The surface this antibody Fv covers on its target, bacterial integration host factor subunit beta, consists of two helical stretches and the short loop joining them. None of the binders here has been made or assayed, so all structures and binding effects are predictions.

Target sequence: MNHRELAEEIRKNHGLSWAESSRILETVIETIREQLKQGHLVRLRNFGTFQARKSHGKIRAKFNASKNFFEL

Starting Fv: VH: EVQLQQSGAELVKAGASVKLSCPASGLSIFYRAVHWVKQRPEQGLEWIGRIFAPLGTTKFDPKFQGKATITADTSSNTAYLQLSSLTSEDTAVYYCARLGSDNRMYWGQGTTLTVSS VL: DIQMTQSSSSFSVSLGDRVTITCKATEDIDGNLAWYQQKPGSAPRLLISGASTLQTGVPSRFSGSGSGKDYTLSITSLQTEDVATYYCQQDYSDVWTFGGGTKLEIK

Backbone model:
């Protein structure tokens, strides 16, 4: 599933335009990216946490699923 | 069963305002946009705008800016279309419509508005 | 705003005909196009979404195609219940727009 397919899920489940649905998805993605670039964590309830970590001399984005991720 | 039961026909004088209702059953209006469409006698369909309650937003065709107001009351599961400063150009059938979870578009039966001079 | 043009306002048709209705957008709408059928005194009925996706309960003699700015609705083996007005509509932009409609009339 790619970016376009995710935006299509927003459009069809909410009855919005394609353009607005694409902007909503992009806003979520860019907000997460910008927070991690500033050294902040992004925690999503019942989903997981995004953060930037240094590993082997490189900065990487990491996702850690919540303990109930697969139970929902 | 999803149903949109629009309010009955309206006869109003030019210069007045009117508020049309679109109560829905079978699905909450909170999670899906409710659209309003105008059709003048013997004419085509015109999209007026929509309301999307989760974001608290409305969008309108520019030609209805200042003419139309769209609101929703989630407790009564009802969407509303208000039209102000009525003229003969506002005489039409007004439809509400929304997407159902089954990927079908559900339409109300339409409300006929007649604007008298 | 994206304008939708249906070049023919009406067609005279015979039962059993293949009918093709066209719709042109002023901008690329990337397949975000719906087709509606409307009979007198009734609300519109969605036939096709996403340019080519046939809705549940719509007869297979209806089909849609197109991309970019140019779209078509085809009806094979026209039947009496298909006599109606047909509208295209784009849902690409925040401001939805309909075509002017194409009415089918029996010869």
């Amino acid at each position: 599933m790619n970016h376009r397919e995710l935006a299509e899920e927003i459009r069809k489940n909410h009855g919005l335009s394609w353009a607005e649905s694409s902007r909503i998805l992009e806003t979520v993605i860019e907000t997460i990216r910008e927070q991690l670039k500033q050294g902040h964590l992004v925690r999503l309830r019942n989903f997981g946490t995004f953060q930037a970590r240094k590993s082997h001399g490189k900065i990487r984005a990491k996702f850690n699923a919540s303990k109930n991720f697969f139970e929902l | 069963e999803v149903q949109l039961q629009q309010s009955g026909a309206e006869l109003v004088k030019a210069g007045a305002s009117v508020k049309l209702s679109c109560p829905a059953s079978g699905l909450s209006i909170f999670y899906r946009a409710v659209h309003w469409v105008k059709q003048r006698p013997e004419q085509g369909l015109e999209w007026i705008g929509r309301i999307f309650a989760p974001l608290g937003t409305t969008k309108f065709d520019p030609k209805f800016q200042g003419k139309a107001t769209i609101t929703a009351d989630t407790s009564s599961n009802t969407a509303y279309l208000q039209l102000s400063s009525l003229t003969s150009e506002d005489t039409a059938v007004y439809y509400c419509a929304r997407l159902g979870s089954d990927n079908r578009m559900y339409w109300g039966q339409g409300t006929t508005l007649t604007v008298s001079s | 705003d994206i304008q939708m043009t249906q070049s023919s306002s009406s067609f005279s048709v015979s039962l059993g005909d293949r009918v093709t209705i066209t719709c042109k957008a002023t901008e690329d709408i990337d397949g975000n196009l719906a087709w509606y059928q409307q009979k007198p005194g009734s609300a519109p009925r969605l036939l096709i979404s996403g340019a080519s996706t046939l809705q549940t309960g719509v007869p297979s003699r209806f089909s849609g195609s197109g991309s970019g700015k140019d779209y078509t609705l085809s009806i094979t083996s026209l039947q009496t219940e298909d006599v109606a007005t047909y509208y295209c509509q784009q849902d690409y932009s925040d401001v939805w727009t309909f075509g002017g409609g194409t009415k089918l009339e029996i010869k």

Numbering runs sequentially along each chain. HC and LC mark the binder's heavy and light chains, and the residues they contact belong to the target.

At the start, the HC lies against target residues Lys12 to Leu16 and reaches Glu20. The LC meets Ser17, Trp18 and Ala19, while its Asp30, Asp91 and Asp94 form salt bridges with Arg4, Arg11 and Arg23, respectively. Each design is built from and compared with the incumbent, the best design so far.

HC Thr57Tyr/Leu99Ile is predicted to be tolerated. Tyr57 hydrogen-bonds to Glu20, which the shorter threonine only grazes. Ile99 keeps leucine's contact with Gly15 but loses the one with Lys12. The gain and loss may cancel, or both may be minor, and the starting Fv remains the incumbent.

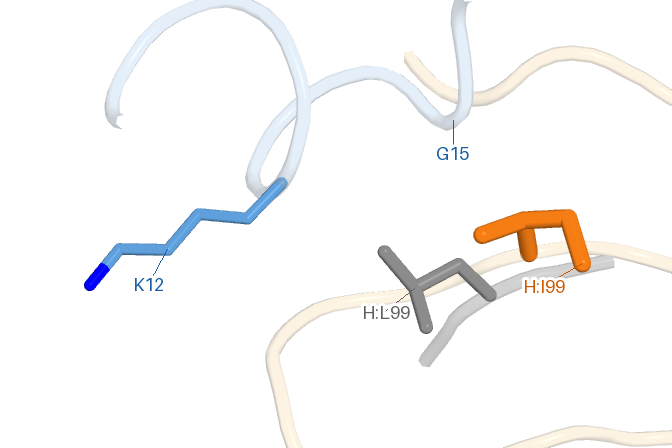
HC Leu99Ile beside target Lys12 and Gly15, with the old side chain in gray, the new one in orange and target residues in blue. Each close-up shows one of several predicted models, with close polar atoms joined by dashes; only those that persist from model to model count as bonds in the text.

HC Phe52Leu/Thr57Ile with LC Asp91Glu/Asp94Gly is predicted to bind far worse. No reliable pose emerges, so only the old contacts offer clues. HC Phe52 rests against His14 and Leu16, LC Asp91 pairs with Arg11, and LC Asp94 engages Ser17 and Arg23. Glycine can replace neither of those Asp94 interactions, but the blame cannot be assigned to one substitution.

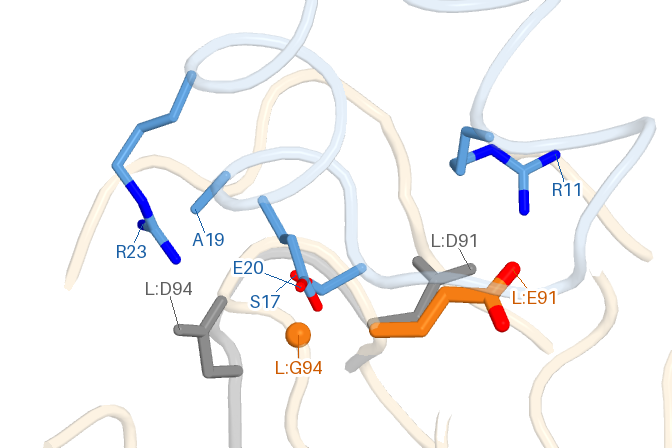
LC Asp94Gly/Asp91Glu laid onto the earlier design's pose, near target Arg11, Ser17, Glu20 and Arg23.

HC Asp102Gly with LC Trp96Phe is expected to enhance affinity. In CDR-L3, the smaller Phe96 ring settles against Leu16 and Ser17, which tryptophan only brushes. HC position 102 makes no lasting contact before or after, so any effect there may come through CDR-H3 flexibility or charge. Their shares cannot be separated, and both enter the new incumbent.

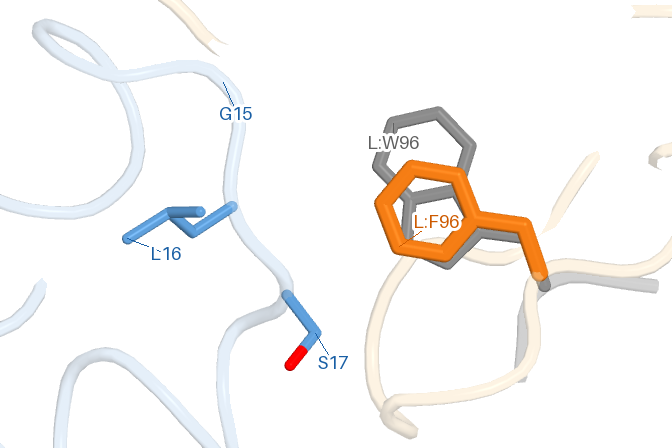
LC Trp96Phe beside target Gly15, Leu16 and Ser17.

HC Lys59Asn with LC Asp94Pro/Phe96Asn is predicted to weaken binding severely, and the complex cannot be modelled with confidence. Removing HC Lys59 should relieve a positive charge close to Arg23. However, proline cannot form the salt bridge or side-chain hydrogen bond of LC Asp94, and asparagine lacks the nonpolar face that LC Phe96 offers Leu16. These losses plausibly outweigh any relief.

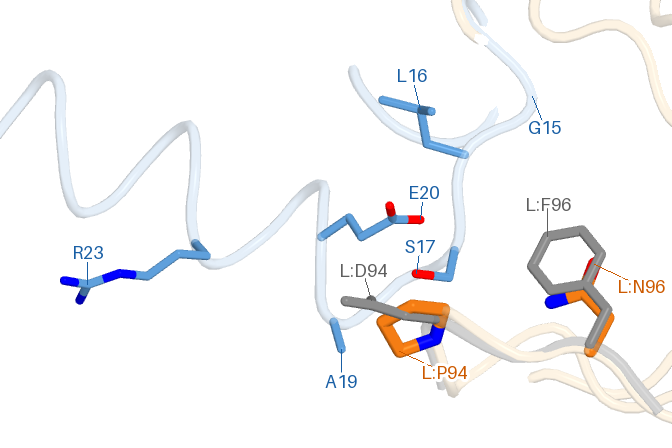
LC Asp94Pro/Phe96Asn near target Leu16, Ser17, Glu20 and Arg23.

HC Tyr31Asp/Leu99Ala/Ser101Arg is predicted to bind better. Asp31 preserves the backbone hydrogen bond to His14. Ala99 gives up leucine's packing against Lys12 and Gly15, and Arg101 only skims Lys12 and Asn13. The new contacts of note arise elsewhere: HC Gly102 hydrogen-bonds through its backbone to Lys12 and Asn13, and HC Ala33 nestles against Gly15. Less bulk at position 99 may let CDR-H3 sit closer. All three substitutions are carried forward.

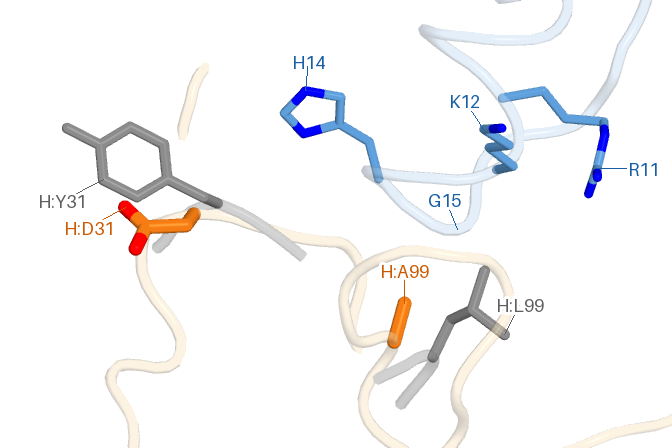
HC Leu99Ala/Tyr31Asp with target Arg11, Lys12, His14 and Gly15.

HC Arg50Tyr with LC Asn32His is expected to leave affinity about the same. Tyr50 trades the salt bridge to Glu20 for a hydrogen bond and adds packing against Leu16, which may compensate. His32 lies against Trp18, as asparagine does. The incumbent stays.

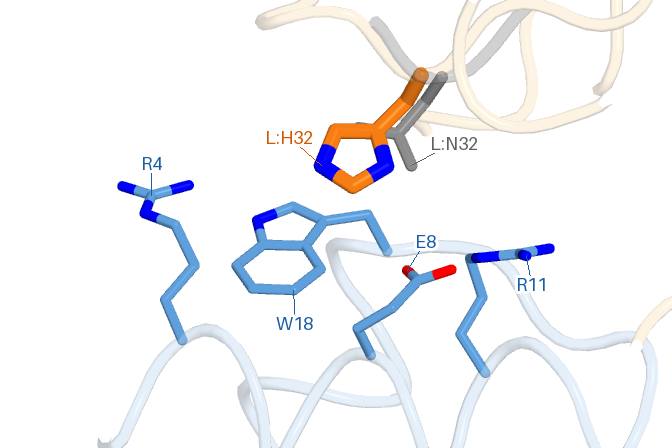
LC Asn32His among target Arg4, Glu8, Arg11 and Trp18.

HC Asp31Leu/Leu55Asp with LC Asp91Glu is expected to reduce affinity. Leu31 keeps its backbone bond to His14, and Glu91 still pairs with Arg11. In CDR-H2, though, Asp55 abandons the hydrophobic contact that leucine makes with Ile24. HC Arg32 and Phe52 also stop packing against His14, and HC Gly102 loses its bond to Lys12, suggesting a looser fit across the HC.

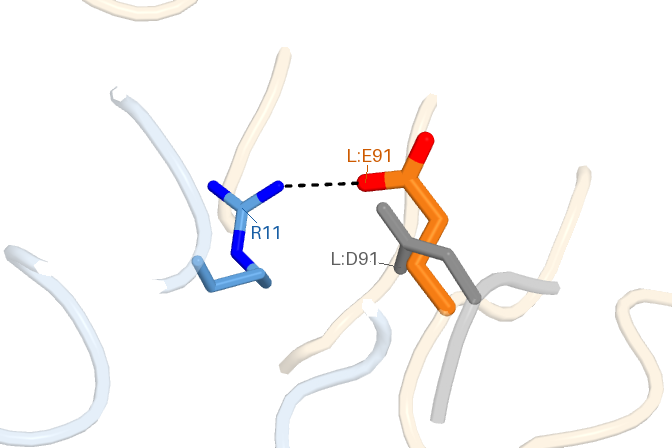
LC Asp91Glu facing target Arg11.

HC Arg50Tyr with LC Asn32Gly/Asp91Met is predicted to be damaging. Gly32 has no side chain to set against Trp18. Met91 keeps the backbone bond to Trp18 and touches Arg11, but cannot form a salt bridge. Tyr50 contacts Leu16, this time without bonding to Glu20. Since Arg50Tyr is tolerated in an earlier design, the LC substitutions are the likelier cause.

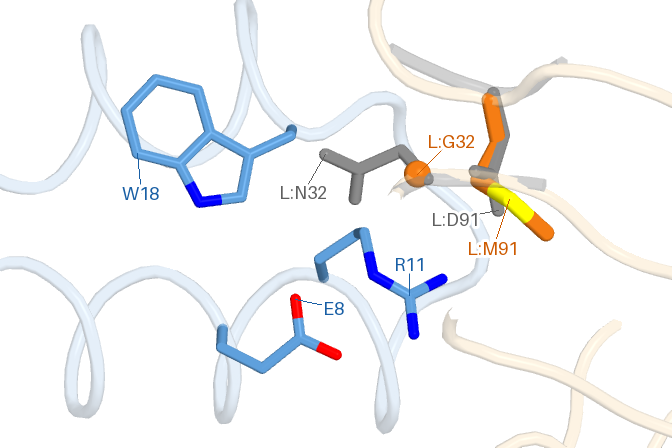
LC Asp91Met/Asn32Gly near target Glu8, Arg11 and Trp18.

HC Asp31Leu/His35Phe with LC Asp94Leu is predicted to bind much worse. Leu94 leans on Glu20 in place of the hydrogen bond to Ser17 and salt bridge to Arg23, putting a nonpolar group in a charged patch. Phe35 exchanges a hydrogen bond to the Gly15 backbone for packing, while Leu31 retains its bond to His14. HC Leu55 also parts from Ile24.

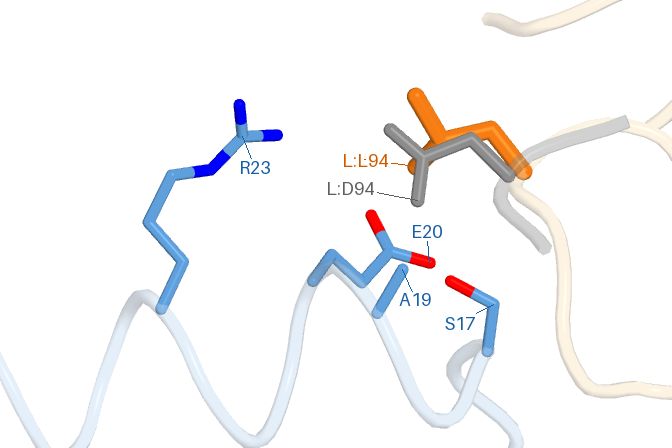
LC Asp94Leu beside target Ser17, Ala19, Glu20 and Arg23.

For HC His35Tyr/Phe52Met with LC Asp91Leu/Tyr92Trp, the prediction is much weaker binding. Tyr35 still hydrogen-bonds to Gly15, but Met52 holds only Leu16 and lets go of His14. Leu91 forfeits the Arg11 salt bridge, and Trp92 stays against Trp18 while losing its backbone bond to that residue. HC Arg32 and Leu55 lose packing too, so the damage may be spread over both chains.

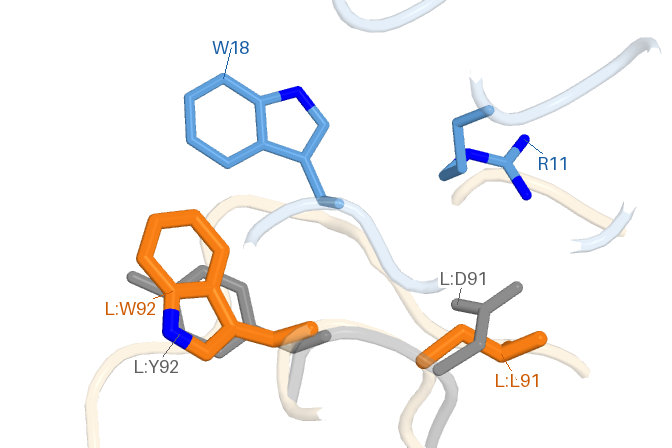
LC Tyr92Trp/Asp91Leu with target Arg11 and Trp18.

HC Ala33Val/Arg50Gln/Arg101Tyr is predicted to weaken binding despite some added packing. Val33 spreads over His14, Gly15 and Leu16, and Tyr101 rests on Asn13. Neutral Gln50, however, loses the Glu20 salt bridge with little in return. Hydrogen bonds from HC His35 to Gly15 and HC Gly102 to Lys12 disappear, as does the Ile24 contact. Valine may be too bulky this close to the target loop.

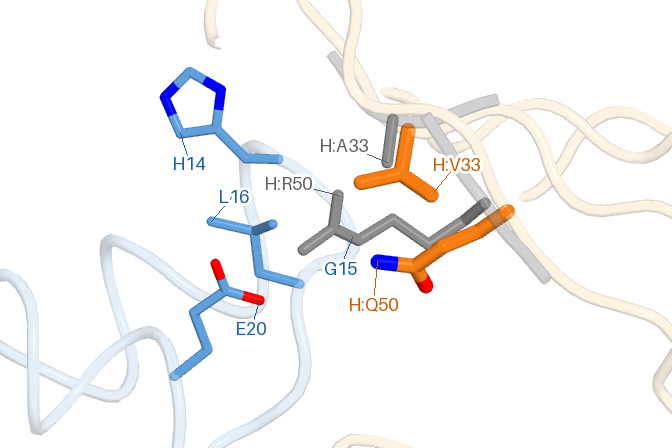
HC Ala33Val/Arg50Gln near target His14, Gly15, Leu16 and Glu20.

HC His35Phe with LC Ser93Ala is predicted to be tolerated, leaving the incumbent in place. Phe35 again replaces the hydrogen bond to Gly15 with packing, and LC position 93 stays at the fringe of Ser17 and Ala19. That hydrogen bond therefore looks dispensable, which points to LC Asp94Leu or HC Asp31Leu for the large loss in the earlier Phe35 design.

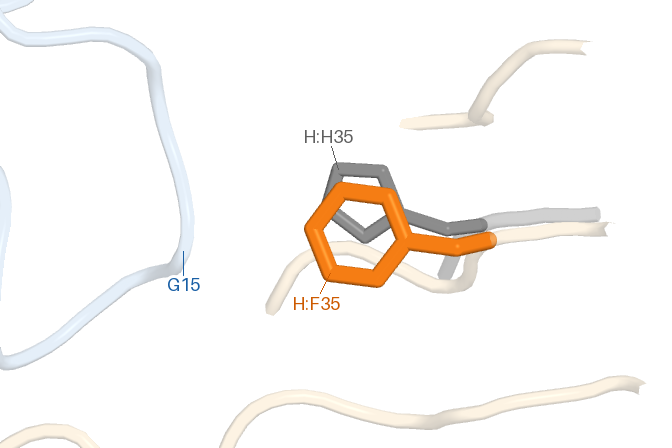
HC His35Phe next to target Gly15.

HC Thr57Lys/Gly100Asn is expected to reduce affinity, and the contacts do not explain why. Lys57 remains marginal to Glu20 and forms no salt bridge, while Asn100, like glycine, hardly reaches Lys12 and Asn13. CDR-H3 may need glycine's backbone freedom here, but that is conjecture.

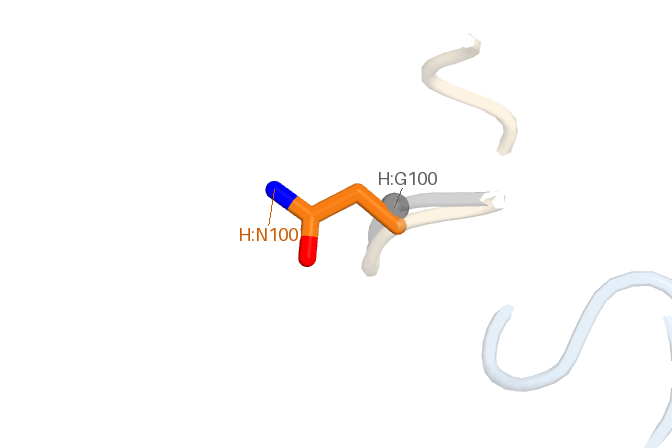
HC Gly100Asn, with no target residue close enough to be drawn.

HC Phe52Tyr/Ala99Gly with LC Asp94Ser is predicted to be highly damaging. Tyr52 keeps its packing and adds a hydrogen bond to His14. Gly99 retains only slight contact with Gly15, and HC Gly102 loses its bond to Lys12. Ser94, though polar, preserves neither the Ser17 bond nor the Arg23 salt bridge, hinting that this site needs a carboxylate.

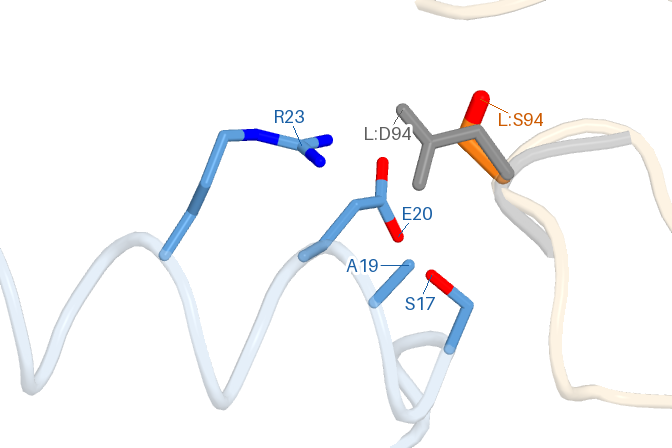
LC Asp94Ser near target Ser17, Ala19, Glu20 and Arg23.

LC Asp30Glu/Asn32His/Phe96Leu is predicted to bind about as well as the incumbent and is not adopted. Glu30 maintains the Arg4 salt bridge, and His32 adds a hydrogen bond to Arg4 while staying against Trp18. Leu96 loses the packing against Leu16 and only brushes Ser17. Either the CDR-L1 changes offset that loss or the phenylalanine contact matters little.

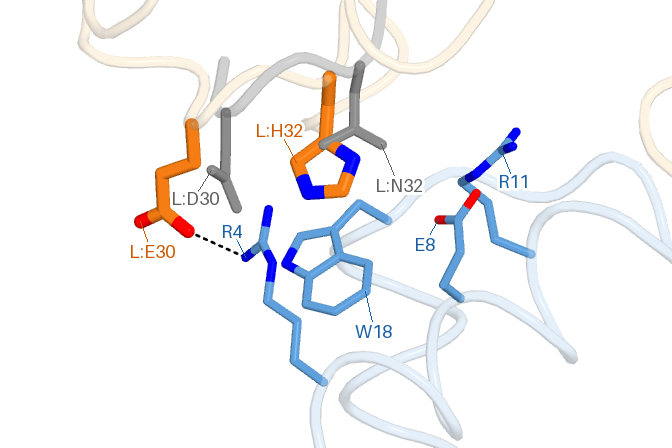
LC Asn32His/Asp30Glu with target Arg4, Glu8, Arg11 and Trp18.

LC Asp91Asn/Asp94Lys is expected to reduce affinity sharply. Asn91 has nearly the shape of aspartate and keeps the backbone bond to Trp18, yet loses the Arg11 salt bridge. Lys94 lies against Glu20 without pairing with it, and the links to Ser17 and Arg23 vanish. With only these two positions changed, this is the clearest evidence that the CDR-L3 acids matter, at least as a pair.

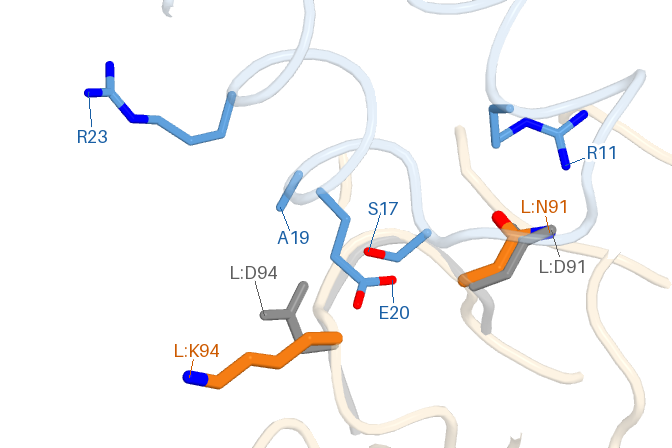
LC Asp94Lys/Asp91Asn near target Arg11, Ser17, Glu20 and Arg23.

HC Arg32Gly/Asn103Asp with LC Asp30Glu/Asn32His is predicted to strengthen binding. Asp103 turns a hydrogen bond to Arg11 into a salt bridge and keeps its hold on Lys12, although it lies near the like-charged Glu8. Gly32 surrenders arginine's grip on Asn13 and His14. HC Arg101 now rests on Asn13 and HC Arg50 on Leu16, while HC Ala33 eases off Gly15.

The LC pair preserves the Arg4 and Trp18 contacts and appears earlier in a design with no net gain. The HC substitutions are thus the likelier source of improvement, perhaps by making the binder more negative opposite a basic helix. All four join the incumbent.

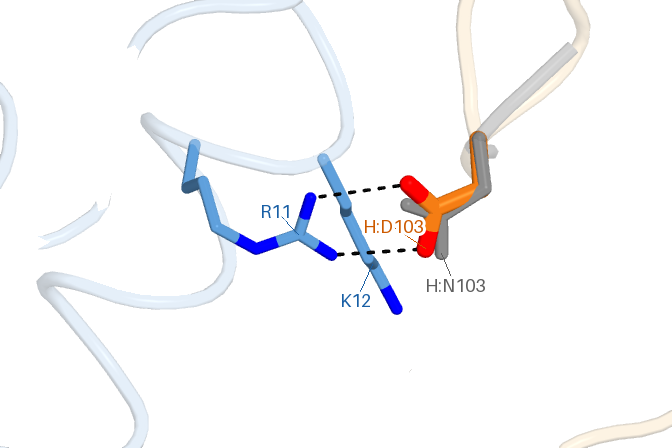
HC Asn103Asp beside target Arg11 and Lys12.

HC Arg50Tyr/Asp103Trp with LC Tyr92Ile/Asp94Gln is predicted to bind far worse. Tyr50 contacts both Leu16 and Glu20, but Trp103 loses the Arg11 salt bridge and the backbone bond to Lys12. Ile92 no longer covers Trp18, and Gln94 gives up Ser17 and Arg23. HC Arg101 and Gly102 also lose contacts, and new packing by HC Ala33 and LC Asp91 apparently cannot compensate.

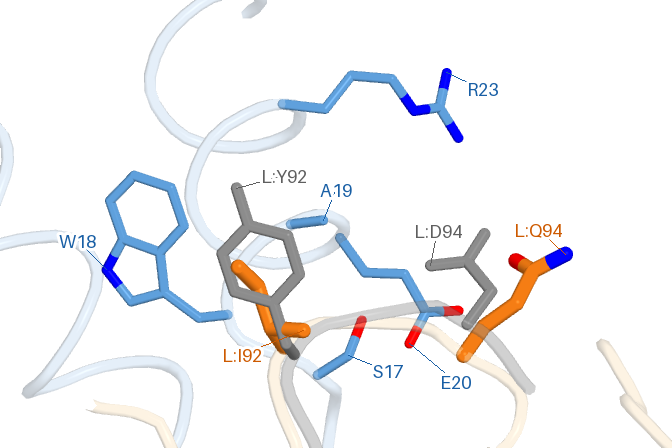
LC Asp94Gln/Tyr92Ile with target Ser17, Trp18, Glu20 and Arg23.

The best design overall carries HC Tyr31Asp/Arg32Gly/Leu99Ala/Ser101Arg/Asp102Gly/Asn103Asp and LC Asp30Glu/Asn32His/Trp96Phe. It is predicted to bind far better than the starting Fv, with moderate confidence in the modelled interface.

Final Fv: VH: EVQLQQSGAELVKAGASVKLSCPASGLSIFDGAVHWVKQRPEQGLEWIGRIFAPLGTTKFDPKFQGKATITADTSSNTAYLQLSSLTSEDTAVYYCARAGRGDRMYWGQGTTLTVSS VL: DIQMTQSSSSFSVSLGDRVTITCKATEDIEGHLAWYQQKPGSAPRLLISGASTLQTGVPSRFSGSGSGKDYTLSITSLQTEDVATYYCQQDYSDVFTFGGGTKLEIK

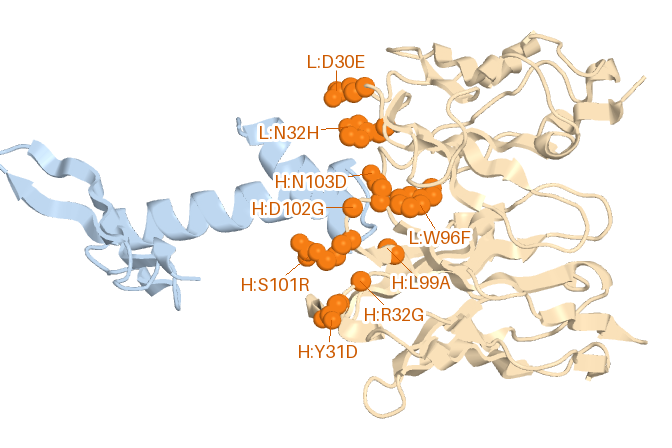
The whole final complex, with the target in pale blue, the binder in pale orange and side chains that differ from the start as orange spheres.

Against this target, the predictions favor acids facing the arginines: LC Asp94 for Arg23 and neighboring Ser17, LC Asp91 and HC Asp103 for Arg11, and Asp or Glu at LC 30 for Arg4. Every design replacing LC Asp94 is predicted to bind far worse, and every one replacing LC Asp91 also falls behind, though neither is ever changed alone.

The predictions also favor nonpolar or ring surfaces at the packing sites: LC Tyr92 and His32 (or Asn32) against Trp18, HC Phe52 against His14 and Leu16, and HC Leu55 against Ile24. Small residues at HC 33, 99, 100 and 102 appear to suit the close approach to Lys12 through Gly15. HC 35 accepts His or Phe, HC 50 Arg or Tyr, and LC 96 Phe or Leu. The changes to avoid are neutralizing or reversing the CDR-L3 acids, uncovering Trp18, and adding bulk at the expense of backbone hydrogen bonds.